# Side-chain replacements in a minibinder against an Anaerostipes Panacea domain-containing protein

The binder covers a surface of the Anaerostipes Panacea domain-containing protein where helices, loops and a strand present aromatic and aliphatic side chains among polar and charged ones. All structures and binding outcomes here are computed, and none comes from an assay.

Target sequence: MYNAVDVADYIVDRCAGLGRPVSNLQLQKILYYVQLNFLRRFDECAFWDDIQAWRHGPVVKEVYYKYNIFGRHAIVPRIMQSTEGLFSARDKNLIDNVTDACIALDPWELVERSHKVGGPWHQSFNGNFDKVIPKEVMRKYAREH

Starting binder, 63 residues: MEMTEEEDEKHMAMYLEELLSMMGYNIKEMTDEDFLELVRKKGMSKTFQMSEEELLKVFRKAR

A model of the two together, with the target as the first chain:
């Protein structure tokens, strides 16, 4: 189980290195689906950090504020951090596949999927705009879908 | 720590600007009517749990 910032840094560095940088808000969607796919494939969380239900979707707060300086623009770090050595080949492969799939999907379809009635976001959003999505809610959803 | 209503609006405005751009819209060239038509077509009020008036307020802030 990793720190979410390390997972995020890996995604950001890889995408920028391939000439396909991602924005902070794309990154949040990717982190959400990385966690779901780790739970679905390995019955493990990818990262221990909480995912919160914000109105626009699931957010890992510490990652969001780390990259907030880029606003809506693509994240292009000046110095690439070497996070590749932190991850196993199995884990890198799943992170990469989820990242590429999220980038390829229709943006509105991703919103609809993340907000699905009965899904983890929908179960947890309460009008306080930042309630934590319980890990067991995520695990149960990953098992069933 | 709990997010305030004003913080939520700020994050939604930033999000909406990016979302519309990714969907192929130029937010600076959209009228209020263009946006509301999109809201209705996509069902955004249900998805984000926001009224059309609330969404329009956020759109104007983002534009």
């Amino acid at each position: 189980m990793y720190n979410a910032v390390d997972v995020a840094d890996y995604i950001v560095d890889r995408c920028a290195g391939l000439g396909r940088p991602v924005s902070n808000l794309q990154l949040q969607k990717i982190l959400y689906y990385v966690q779901l796919n780790f739970l679905r494939r390995f019955d493990e969380c990818a990262f221990w950090d909480d995912i919160q239900a914000w109105r626009h979707g699931p957010v890992v707060k510490e990652v969001y504020y780390k990259y907030n300086i880029f606003g809506r623009h693509a994240i292009v770090p000046r110095i690439m951090q070497s996070t590749e050595g932190l991850f196993s080949a199995r884990d890198k492969n799943l992170i990469d596949n989820v990242t590429d799939a999220c980038i390829a999907l229709d943006p509105w379809e991703l919103v609809e999927r993340s907000h699905k009635v009965g899904g983890p976001w929908h179960q947890s959003f309460n009008g306080n705009f930042d309630k934590v999505i319980p890990k067991e809610v995520m695990r149960k959803y990953a098992r069933e879908h | 720590m709990e997010m305030t209503e004003e913080e939520d609006e700020k994050h939604m405005a930033m999000y909406l600007e990016e979302l519309l751009s990714m969907m192929g819209y130029n937010i600076k060239e959209m009228t209020d009517e263009d946006f509301l038509e999109l809201v209705r077509k996509k069902g955004m009020s249900k998805t984000f749990q926001m009224s059309e008036e609330e969404l329009l307020k956020v759109f104007r802030k983002a534009r």

The binder's first helix runs from target Phe129, Trp54 and Arg55, past His56 and Leu25, to Pro107 and Trp108. Its second and third helices also meet target Trp108. Each variant is made from, and compared with, the best design so far, called the parent. Replacements always refer to the binder.

(1) With M1I, E5P, E18L and M44F, the complex is predicted to form far less readily. No reliable binding pose emerges. Leucine cannot make the side-chain hydrogen bond that binder Glu18 offers target Ser23, and proline may disturb the first helix, but neither effect is isolated.

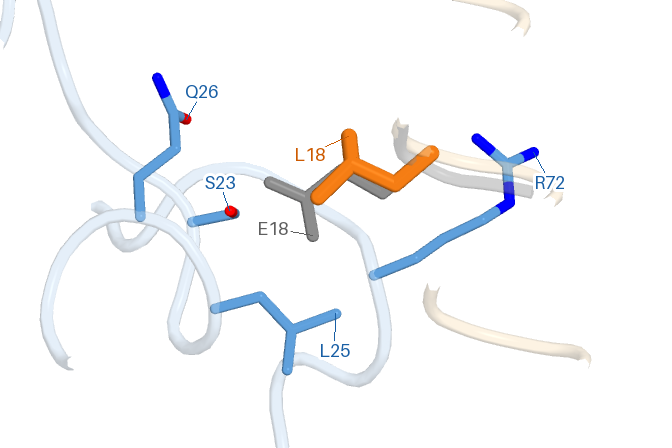
E18L beside target Ser23, Leu25 and Arg72, with the old side chain gray, the new one orange and target residues blue. In every panel, a dashed line is a polar contact in that particular model; the discussion ignores those that don't recur across predictions.

(2) In this model, Y15L, L19H, K42D and F48Y appear to leave the binder far worse at binding. Its placement becomes uncertain. In the parent, Leu19 and Phe48 both rest against target Trp108 and Val111, so adding polar groups to this hydrophobic patch is a plausible cost.

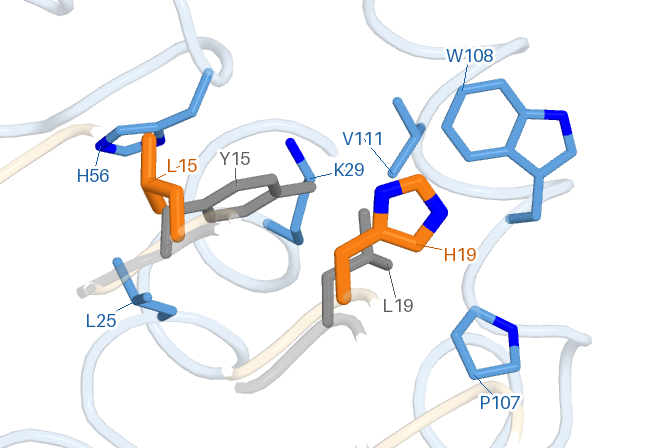
L19H and Y15L, overlaid on the parent's pose, near target Leu25, His56, Trp108 and Val111.

(3) The variant carrying M3A, M12I, M23T and F48N ranks far below the parent in predicted binding. It has no dependable pose. Smaller side chains probably give up the packing of binder Met3 against target Trp54 and Phe129, and of binder Met23 and Phe48 against target Trp108.

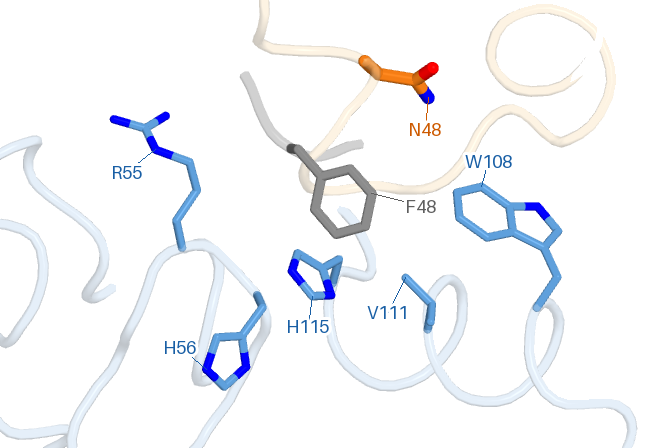
F48N, overlaid on the parent's pose, among target Arg55, His56, Trp108, Val111 and His115.

(4) For E2A, E5W, Y15R and M44Y, the computed consequence is a large loss in complex formation. The model cannot place the binder with confidence. Arginine brings a charge to where binder Tyr15 lies against target Leu25 and His56, which may be unfavorable, although the other replacements could contribute.

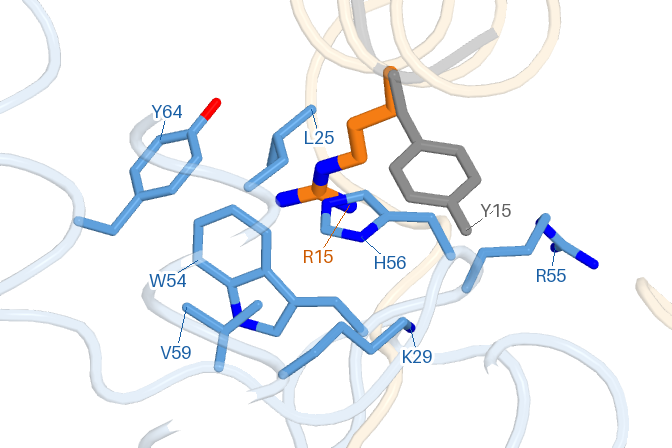
Y15R, overlaid on the parent's pose, near target Leu25, Lys29 and His56.

(5) The predicted effect of M1L, M3F, E5V and K42Y on binding is strongly detrimental. Rigid rings replace binder Met3, which meets target Trp54, Phe129 and Asp130, and binder Lys42, which meets target Trp108. They may fit less well than flexible chains, but without a trustworthy pose the cause stays open.

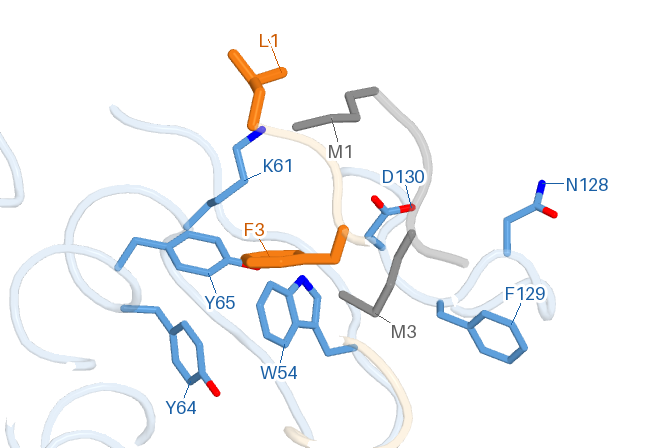
M3F and M1L, overlaid on the parent's pose, near target Trp54, Phe129 and Asp130.

(6) The E2K variant is expected to bind about as tightly as the parent. Binder Glu2 only grazes target Asn128 and Asp130, and lysine grazes Asp130, so charge seems to matter little at this edge. The starting design remains the parent.

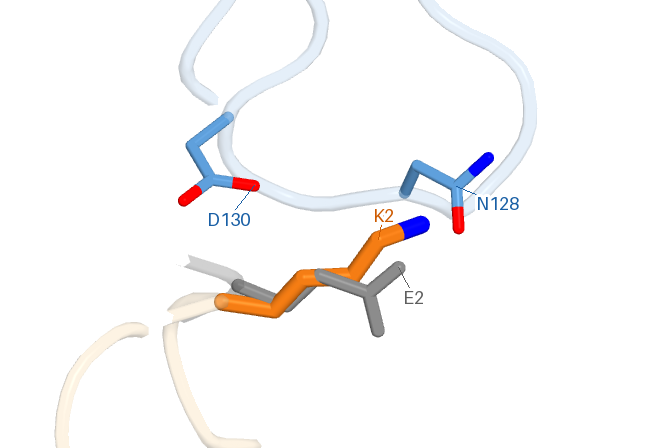
E2K beside target Asn128 and Asp130.

(7) With M3W, T4F, F48L and Q49F, the modelled complex forms far less readily. Binder position 3 loses its hold on target Trp54, Phe129 and Asp130. Binder Leu48 still reaches target Trp108 and His115 but not His56 or Val111, and positions 48 and 49 lose their backbone hydrogen bonds to target Arg55. New contacts, including those of binder Phe49 with target Trp121 and His122, evidently do not compensate.

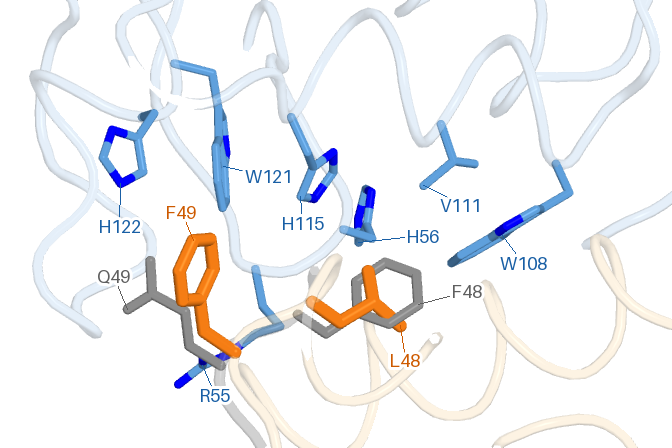
F48L and Q49F with target Arg55, Trp108, His115, Trp121 and His122.

(8) In this model, Y15F, E17N, M22L and T47V appear to make binding far worse. No convincing pose is found. Asparagine cannot keep the salt bridge from binder Glu17 to target Arg72, and branched leucine may fit target Gln26 and Pro107 less well than binder Met22 does. This variant alone cannot apportion the loss.

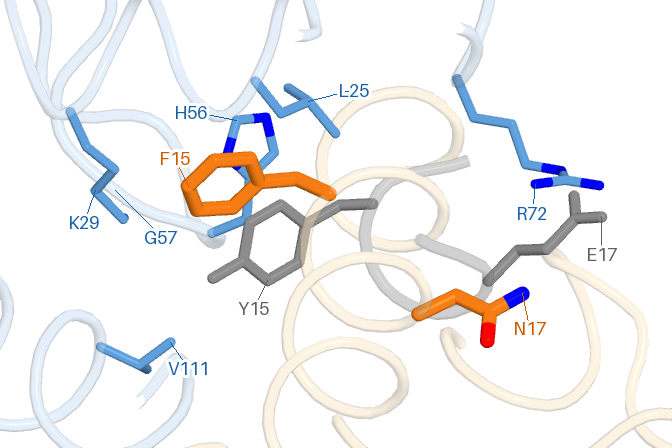
Y15F and E17N, overlaid on the parent's pose, near target Leu25, His56, Arg72 and Val111.

(9) Q49F alone ranks about level with the parent in predicted binding and is not kept. The backbone hydrogen bond to target Arg55 and the contact with Phe125 persist, while the ring adds packing on target Trp121 and His122 without evident benefit. The loss in variant 7 therefore probably requires its other replacements.

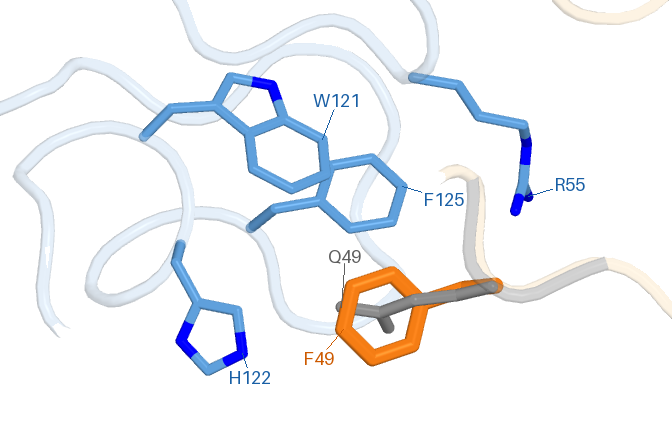
Q49F with target Arg55, Trp121, His122 and Phe125.

(10) Y15T makes no clear difference to computed complex formation, and the parent stands. Threonine still touches target Leu25 and His56 and adds a hydrogen bond to His56. Binder Glu18 gains a bond to the backbone of target Leu25, while binder Leu19 loses target Val111. The polar gains may offset the lost ring.

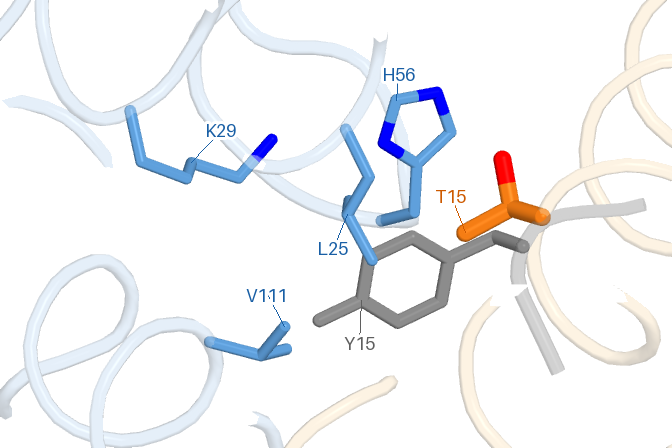
Y15T with target Leu25, Lys29, His56 and Val111.

(11) The predicted effect of Y15F alone is favorable, and this variant becomes the parent. Phenylalanine keeps target Leu25 and His56 and also reaches Val111, suggesting that the ring settles better into this hydrophobic site without its hydroxyl. Binder Glu18 and Met22 gain interactions with target Leu25, while binder Met14 and Leu19 lose target Gly71 and Val111, respectively.

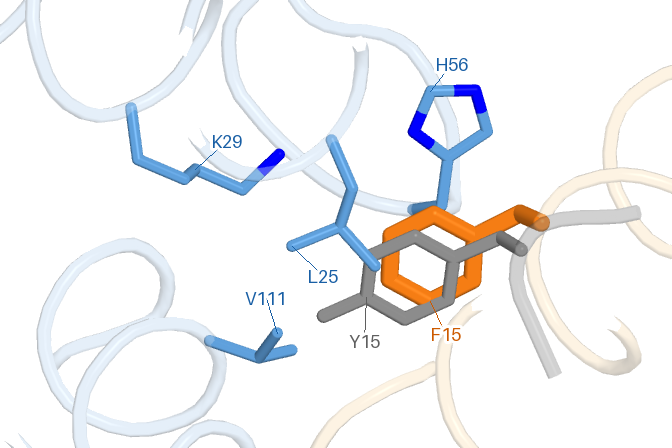
Y15F with target Leu25, Lys29, His56 and Val111.

(12) The F15L variant is expected to bind less tightly than its parent. Leucine retains target Leu25 and His56 but falls short of Val111, and binder Met22 loses target Leu25. Hydrophobicity alone thus seems insufficient to match the reach and shape of binder Phe15, which is retained.

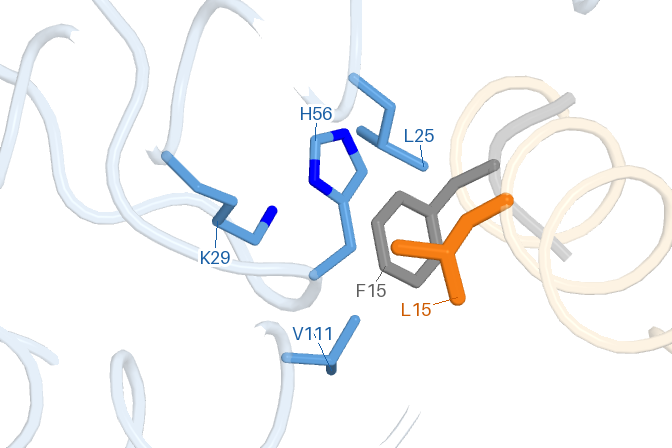
F15L with target Leu25, Lys29, His56 and Val111.

(13) With E5K, D8K, E18D and M44L, the complex is predicted to form less readily. Reversing the charge of binder Asp8 removes its salt bridge to target Arg55, and binder positions 3, 5 and 8 all lose target Phe129. The shorter binder Asp18 keeps the hydrogen bond to target Ser23 but not that to the Leu25 backbone. Either region could account for the decline, whereas binder Leu44 still meets target Trp108.

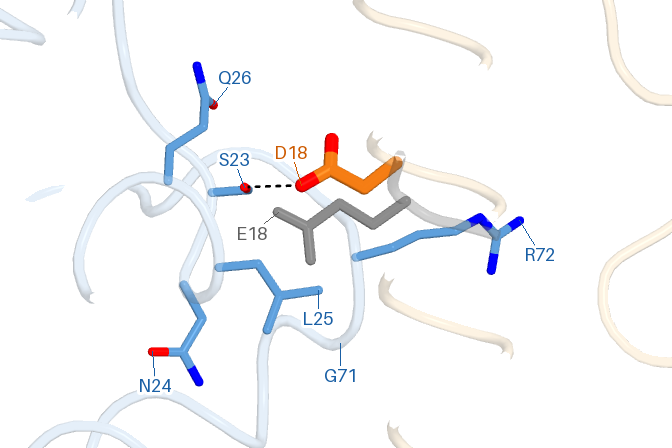
E18D with target Ser23, Leu25 and Arg72.

(14) In this model, T47V appears to leave the binder no better or worse, and it is not adopted. Valine resembles threonine in shape and lies against the same target residues, Trp108 and His115, so the hydroxyl seems dispensable.

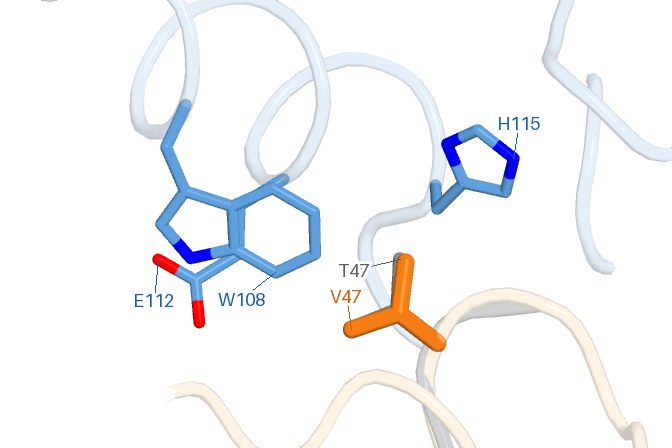
T47V with target Trp108, Glu112 and His115.

(15) The variant carrying E2K, M44R, F48Q and M50Q ranks far below the parent in predicted binding. Binder Gln48 hydrogen-bonds to target Glu112 but gives up the ring's packing on target Arg55, His56, Trp108, Val111 and His115. Binder positions 44 and 47 leave target Trp108, and the backbone bonds to target Arg55 disappear. Stripping this hydrophobic cluster is the likeliest cause.

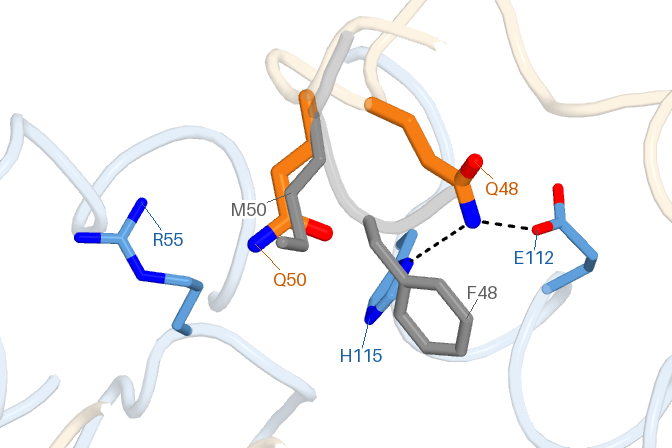
F48Q and M50Q near target Arg55, Glu112 and His115, with the parent overlaid on the variant's pose.

(16) For E2P, E17D, E18Q and Q49G, the computed consequence is a gain in complex formation, and all are carried forward. Binder Gln18 keeps the glutamate's contacts and adds a hydrogen bond to the backbone of target Gly71, plausibly because an amide can donate to a carbonyl. Binder Asp17 touches target Arg72 without the former salt bridge, and binder Pro2 stays peripheral. Binder Gly49 loses target Phe125 but keeps its backbone bond to Arg55. No replacement can be credited individually.

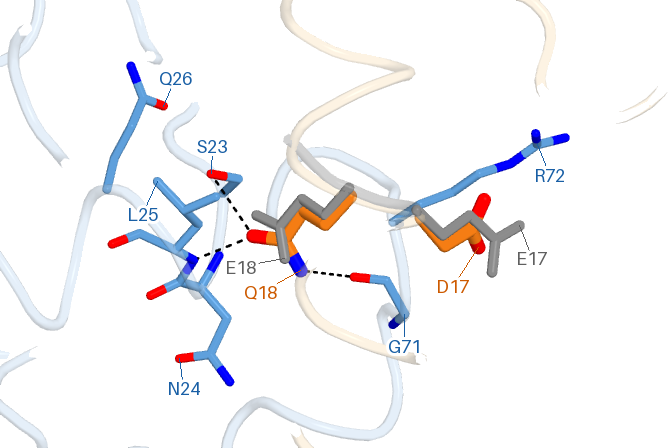
E18Q and E17D with target Ser23, Leu25, Gly71 and Arg72.

(17) The predicted effect of D8S, F15W, M23Y and M44F is strongly detrimental. Serine forfeits the salt bridge to target Arg55. Tryptophan keeps the partners of binder Phe15, but its bulk may displace the helix, since binder Leu19 and Met22 lose target Leu25 and binder Asp17 loses target Arg72. New hydrogen bonds from binder Tyr23 to target Asp106 and Trp108 do not rescue the combination.

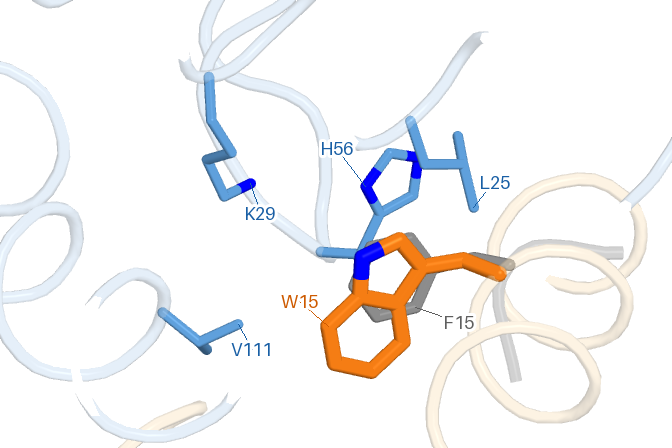
F15W with target Leu25, Lys29, His56 and Val111.

(18) The D17N variant is expected to bind about as tightly as the parent, which is retained. Asparagine rests against target Arg72 as aspartate does, and binder Asp8 gains packing on target Arg55. A negative charge at binder position 17 appears unnecessary in this background.

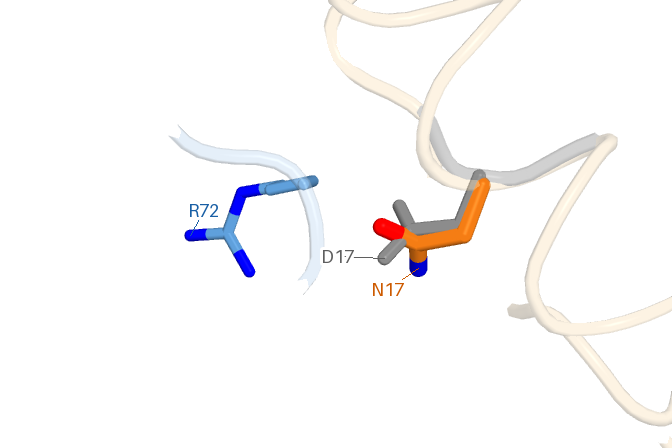
D17N beside target Arg72.

The best design overall is variant 16, which differs from the start by E2P, Y15F, E17D, E18Q and Q49G. It is predicted to bind far better than the starting design, and its interface is modelled with confidence.

Final sequence: MPMTEEEDEKHMAMFLDQLLSMMGYNIKEMTDEDFLELVRKKGMSKTFGMSEEELLKVFRKAR

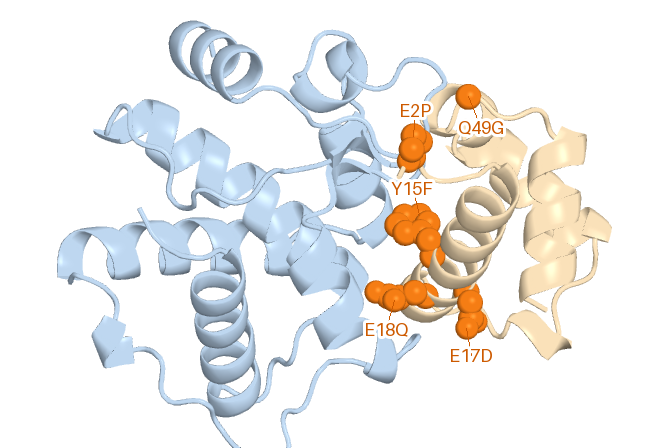
The final complex, with the target pale blue, the binder pale orange and the side chains that differ from the start as orange spheres.

The predictions favor a hydrophobic center over target Leu25, His56, Trp108 and Val111. Phenylalanine at binder position 15 has the most direct support, outperforming tyrosine and leucine in single replacements. Binder Phe48 also appears important, since every variant lacking it fares far worse, although each carries other changes. Binder Leu19, Met22, Met23 and Met44 complete the nonpolar surface. Met22 may deserve particular care, because the other residues introduced in variant 8 are tolerated separately, albeit in differing backgrounds.

Around this center, the favored design pairs binder Asp8 with target Arg55, lays binder Met3 against target Trp54 and Phe129, and bonds binder Gln18 to target Ser23 and nearby backbone. The backbone of binder positions 48 and 49 also holds target Arg55. Binder His11 hydrogen-bonds to target Tyr64 and Tyr65 but is never varied, while binder positions 2, 17, 47 and 49 accept some change. On the evidence of combined replacements, the predictions disfavor polar or smaller residues at binder position 48, charge or extra bulk at 15, and loss of the acid at 8.